A phenylalanine on a β-strand sits at the heart of this binding site, with a largely nonpolar helical surface to one side and a helix bearing an aspartate to the other. The target is a haloacid dehalogenase-like hydrolase from the FCB group of bacteria, possibly a single domain of it, and the binder is a 67-residue minibinder.

Target sequence: MIYFGDGETDIPCMKMVKQNGGYSIAVYNPSKKGKKDIAKKLISEDRVNFVCSADYKKSSDIYEVVTTILQKIKRDYDFDTLLQKHKNLAK

Starting binder: RSARRMRAMQEAEAQRHKRGVEVIPLDPDDPDDVVTIVYVPGDVVVFSGVPEDDAREFAAYLRELIQ

Folding the sequences together gives this model.
Amino acid sequence: MIYFGDGETDIPCMKMVKQNGGYSIAVYNPSKKGKKDIAKKLISEDRVNFVCSADYKKSSDIYEVVTTILQKIKRDYDFDTLLQKHKNLAK
Amino acid sequence: RSARRMRAMQEAEAQRHKRGVEVIPLDPDDPDDVVTIVYVPGDVVVFSGVPEDDAREFAAYLRELIQ
């Protein structure tokens, strides 16, 4: 699961996402004072994986974070696929 | 409020094969307080406190990446 939230009311949900091996991203509006500081605190308290501004363009931090996550998931999937292939030799 | 959000996330995880977009209200007194759940191939993306239009736009982008 990939979870996007503004952080203040989402703490139990972000903890559950991290516990299940998912990824949580705190998104803040850079035009609103105080929202960035809240997001930074969540990082320092290890409650979210990433912090990004609310910019959804292809060159954004969100784009970089999400593509990195997907590449990791794909590599892990390919590794498990190879393991399963070798287990099937015993049949 | 927090319990409703957690339940919505748990139900979405259980329904990962589902398609489309689901909007779950968190506060009956505030119609803008919603969770948007986007089912993508192979995963679930959840937006809390994010405008629905932004969530839908980014979800379309993620679907292109995963294919």

At the start, binder strand 3 pairs with the backbone of target Ile2 and Phe4. Binder helix 1 lies against target Asp10, Cys13 and Met16, while helix 2 covers the target surface from Tyr56 to Leu70. All structures and binding changes here come from computation, not measurement. Each mutant carries swaps in the binder and is compared with the running best, initially the starting design.

The first mutant is Y61F, in helix 2, where the tyrosine rests against target Lys58 and Tyr63. Predicted binding stays about the same. Phenylalanine keeps both contacts and adds target Thr67, which suggests that the hydroxyl is dispensable.

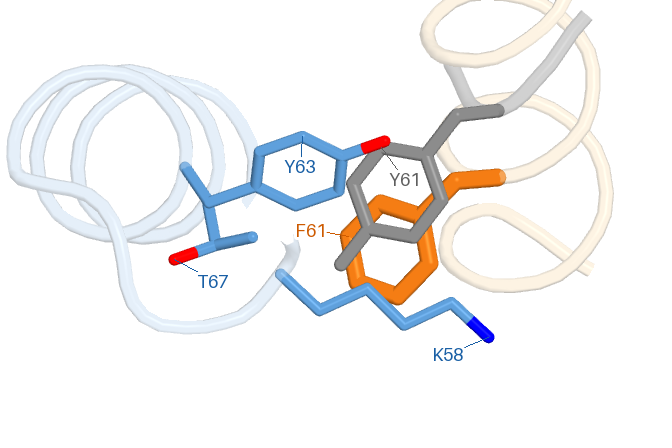
Y61F beside target Lys58, Tyr63 and Thr67, with the old side chain in gray, the new one in orange and target residues in blue. Throughout, dashed lines are the polar contacts of just the one model drawn; the text goes by what most predictions agree on, which may be fewer bonds.

Next come V44L, Y61R and L65Q. In strand 3, Val44 pairs with the backbone of target Ile2; in helix 2, Tyr61 meets target Lys58 and Tyr63, and Leu65 meets target Thr67 and Leu70. The prediction shows little change. Leu44 adds contact with target Met1, while Arg61 and Gln65 touch only target Tyr63. This stretch of helix 2 seems to tolerate long polar side chains.

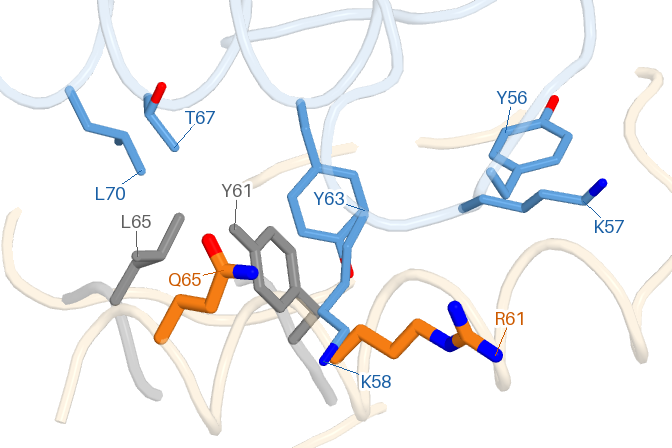
Y61R and L65Q near target Lys58, Tyr63, Thr67 and Leu70.

M9E, D43F and V46E alter helix 1 and strand 3. Binder Met9 nestles among target Met1, Tyr3, Cys13, Met16 and Val17, and binder Asp43 hydrogen-bonds to the target's Met1 backbone. Binder Val46 pairs with the target strand and touches its Met1 and Tyr3. This mutant is predicted to impair binding. No reliable placement emerges; burying negative charges in a nonpolar patch is a plausible cause, though no swap is tested alone.

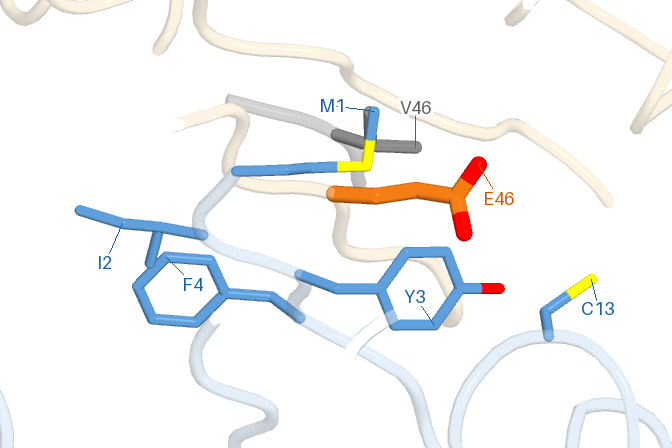
V46E, laid onto the earlier design's pose, with target Met1, Tyr3 and Cys13.

Consider R5K, V45Y and F47Y. Arg5, in helix 1, forms a salt bridge with target Asp10 and touches target Cys13, while Val45 and Phe47 of strand 3 lean on target Phe4. Together, the swaps impair predicted binding, and the modelled complex is uncertain. Lysine preserves the charge, so suspicion falls more on the tyrosines, which bring bulk and hydroxyls to a nonpolar surface.

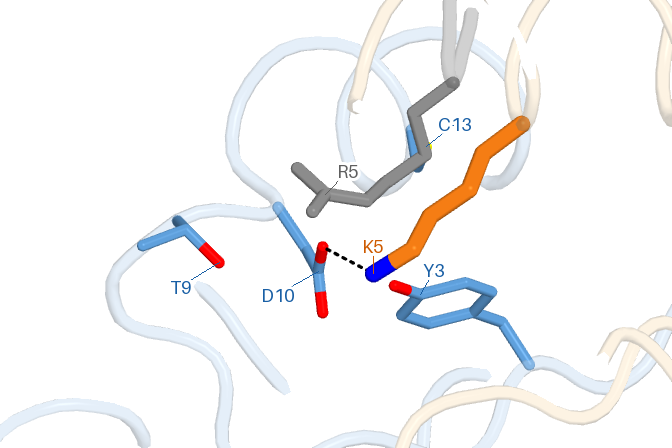
R5K with target Tyr3, Thr9, Asp10 and Cys13.

D43Q, V44I and Y61F replace the residues that hydrogen-bond to the backbone of target Met1 and Ile2, and the ring against target Lys58 and Tyr63. Binding is predicted to hold steady. The hydrogen bonds survive, Gln43 reaches target Ile2 and Ile73, and Phe61 keeps only target Tyr63. Position 44 works mainly through its backbone, which probably explains its tolerance.

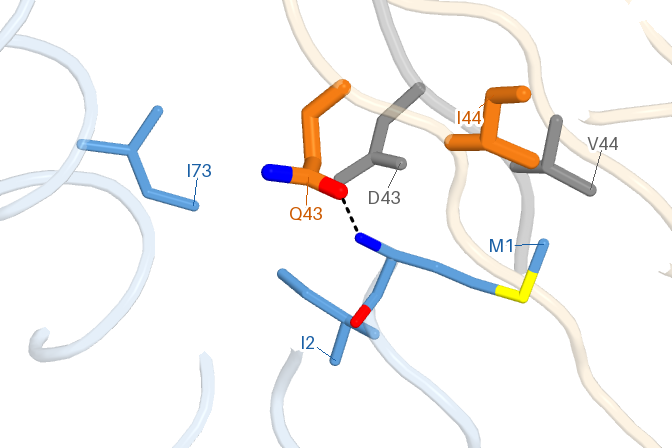
D43Q and V44I with target Met1, Ile2 and Ile73.

Q10E changes a helix 1 glutamine that only grazes target Met16. It has no clear effect on predicted binding. The glutamate finds no lasting partner, as suits a position at the rim.

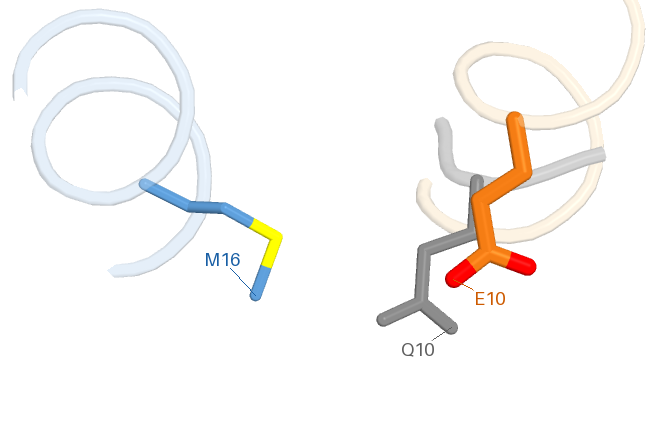
Q10E beside target Met16.

Another mutant combines S48N, V50I and I66V. Ser48, in strand 3, touches target Tyr3 and hydrogen-bonds to the target's Asp10 and Phe4 backbone. Loop residue Val50 brushes target Phe4 and Tyr56, and Ile66 in helix 2 meets target Leu70. Computed binding is much as before. Asn48 trades its bond to target Asp10 for one to Tyr3, Ile50 settles on target Phe4, and Val66 retains target Leu70. Small gains and losses may cancel.

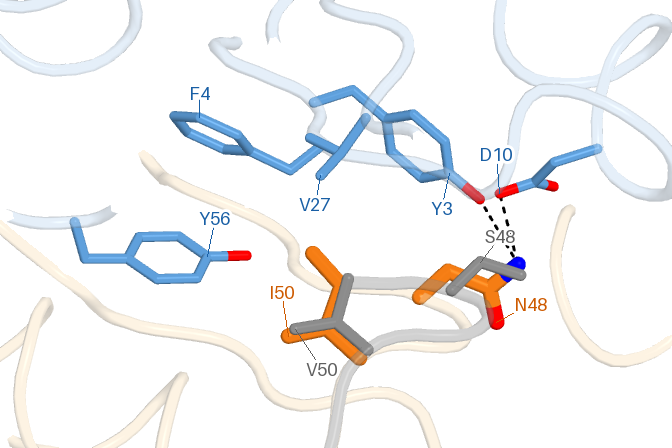
S48N and V50I among target Tyr3, Phe4, Asp10 and Tyr56.

Now take M9F, E13W and F58Y. In helix 1, Met9 fills the patch around target Cys13 and Glu13 skims target Met1; in helix 2, Phe58 contacts target Tyr56, Ile62 and Val66. The set is predicted neither to improve nor to impair binding. Trp13 rests on target Met1, but binder Val46 loses that contact, Phe9 loses target Tyr3 and Cys13, and Tyr58 loses target Val66. The larger side chains appear merely to redistribute the packing.

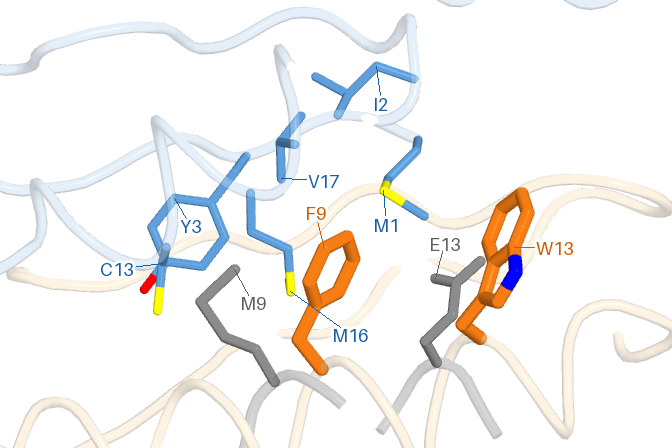
M9F and E13W with target Met1, Tyr3, Cys13, Met16 and Val17.

M9P, Q10R and F58L revisit the same methionine and phenylalanine, along with the glutamine near target Met16. Here the prediction is impaired binding, with no trustworthy pose. Proline may distort helix 1 while removing the methionine's reach, although the other swaps could contribute.

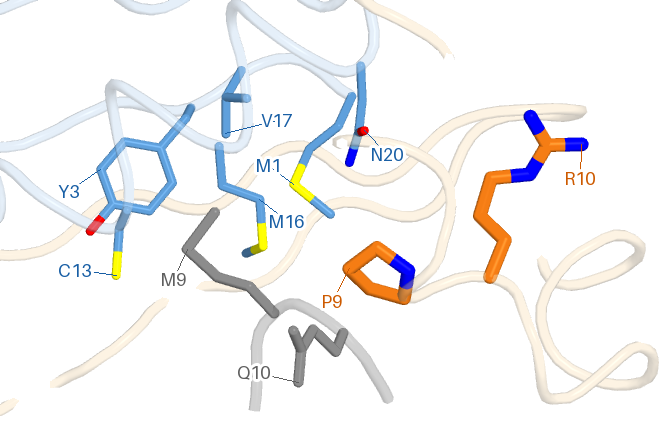
M9P and Q10R, laid onto the earlier design's pose, near target Tyr3, Cys13, Met16 and Val17.

S48H replaces only the serine that contacts target Tyr3, Phe4 and Asp10. Modelled binding hardly moves. Histidine preserves those interactions and also lies against target Asp10, so there seems to be room for a larger polar group.

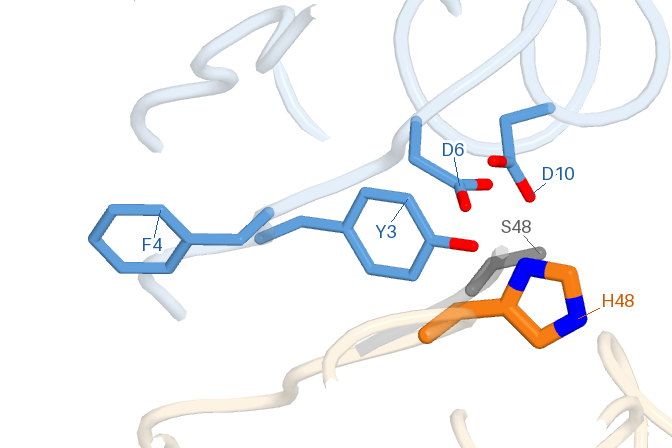
S48H with target Tyr3, Phe4, Asp6 and Asp10.

R5K, E13T and D43Q change the salt-bridge partner of target Asp10 and the residues that graze and hydrogen-bond to target Met1. Predicted binding remains level. Lys5 keeps the salt bridge, Thr13 stays marginal, and Gln43 keeps its hydrogen bond while touching target Met1, Ile2 and Ile73. Either positive side chain apparently serves at position 5, strengthening the case against the earlier V45Y and F47Y pair.

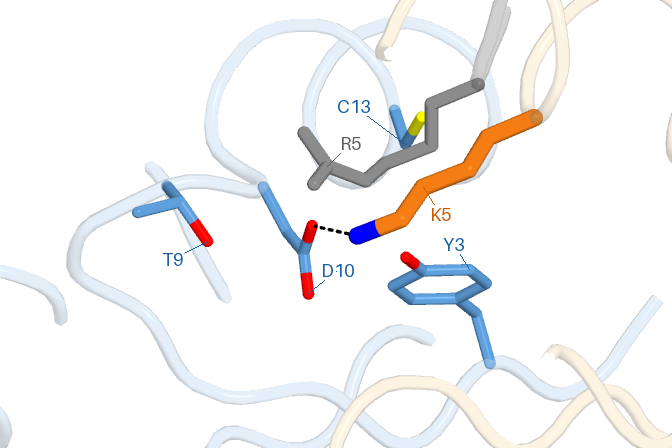
R5K near target Asp10 and Cys13.

With E13Q, V46I and S48T, the outgoing residues are the glutamate near target Met1, the valine on target Met1 and Tyr3, and the serine bonded to target Asp10. The result is a near tie in predicted binding. Gln13 rests on target Met1, Ile46 keeps the valine's contacts, and Thr48 adds a hydrogen bond to the target's Phe4 backbone. These conservative swaps probably do much the same jobs as the originals.

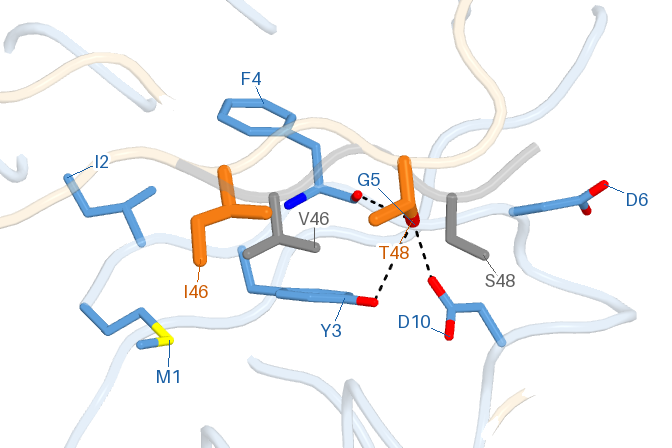
S48T and V46I with target Met1, Tyr3, Phe4 and Asp10.

A8V enlarges a helix 1 alanine that has no persistent contact with the target. It is predicted to improve binding, and this mutant becomes the running best. Val8 makes no steady contact either, but elsewhere binder Val40, Pro41 and Phe47 gain target Ile73, Tyr77 and Val66, respectively. Meanwhile binder Arg5, Phe58 and Leu62 lose packing against target Asp10, Ile62 and Val66. The binder may sit a little differently, but the contacts do not directly explain the gain.

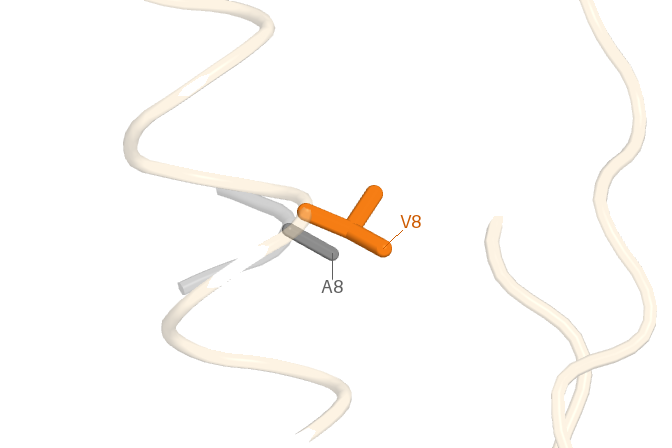
A8V, with the old binder laid onto the new pose and no target residue near enough to draw.

On this background come R5E, V45S and F47Y. Binder Arg5 bridges to target Asp10, Val45 touches target Ile2 and Phe4, and Phe47 touches target Phe4 and Val66. The combination is predicted to impair binding severely, and no dependable pose remains. Glutamate would likely repel target Asp10, and serine and tyrosine make a nonpolar face more polar, but their shares cannot be separated.

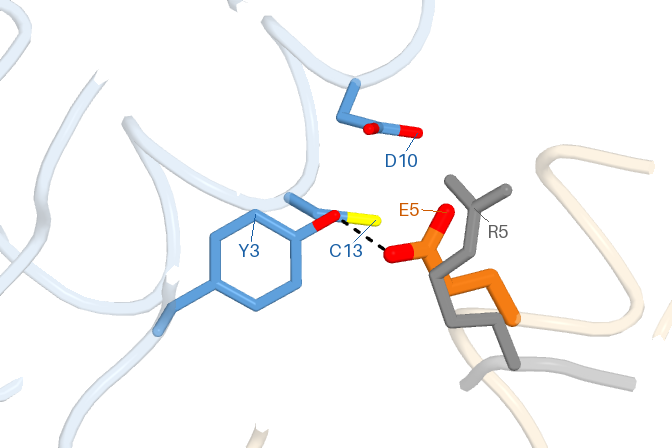
R5E with target Tyr3, Asp10 and Cys13.

V34T, T36I and V45I are also added to the A8V design. Val34 and Thr36, in binder strand 2, have no stable target contact, while Val45 sits on target Ile2 and Phe4. Predicted binding improves greatly, giving a new running best. Ile45 keeps those partners and extends to target Leu70 and Ile73, while Thr34 and Ile36 still lack steady contacts. Among other shifts, binder Asp54 gains target Tyr56 and binder Tyr61 loses a hydrogen bond to target Tyr63. Isoleucine plausibly fills space between the target's strand and helix, though the strand 2 swaps may help through the binder's own fold.

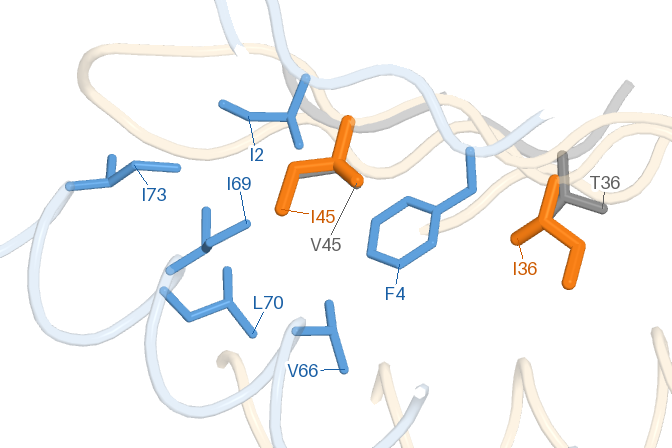
V45I and T36I with target Ile2, Phe4, Leu70 and Ile73.

F47M, made on that running best, replaces the ring against target Phe4 and Val66. Expected binding is essentially unchanged, so the swap is not kept. Methionine holds both contacts. Elsewhere, binder Phe58 gains target Tyr63 and Val66, while losses include the salt bridge from binder Glu64 to target Lys58. Nonpolar bulk seems to matter more here than an aromatic ring.

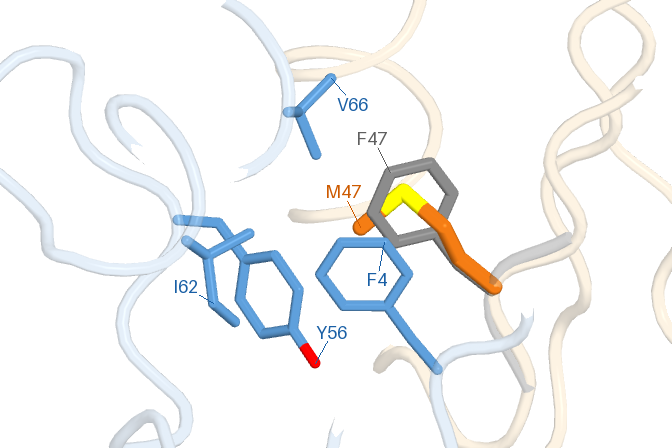
F47M among target Phe4, Tyr56, Ile62 and Val66.

The best design overall carries A8V, V34T, T36I and V45I, and is predicted to bind far better than the start.

Final binder: RSARRMRVMQEAEAQRHKRGVEVIPLDPDDPDDTVIIVYVPGDVIVFSGVPEDDAREFAAYLRELIQ

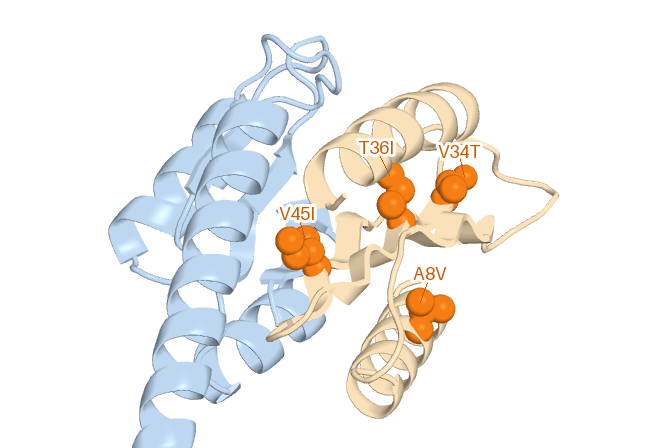
The final complex, with the target in pale blue, the binder in pale orange and side chains that differ from the start as orange spheres.

For this target, the predictions favor a binder strand whose positions 44, 46 and 48 pair with the backbone of target Ile2 and Phe4. Along it, they favor nonpolar side chains: isoleucine at 45, valine or isoleucine at 46, and phenylalanine or methionine at 47, followed by a hydrogen-bonding residue at 48. In helix 1, they favor a positive charge at 5 facing target Asp10, and a large nonpolar residue at 9. Binder Phe58, Leu62, Leu65 and Ile66 cover the target's other flank, while binder positions 10, 13 and 61 accept some variety. Binder Val8 is worth keeping despite lacking direct contact, as are Thr34 and Ile36 in company with Ile45.

The predictions disfavor mutants with glutamate at binder positions 5, 9 or 46, proline at 9, or hydroxyl-bearing side chains at both 45 and 47. Each of these warnings rests on swaps made in combination.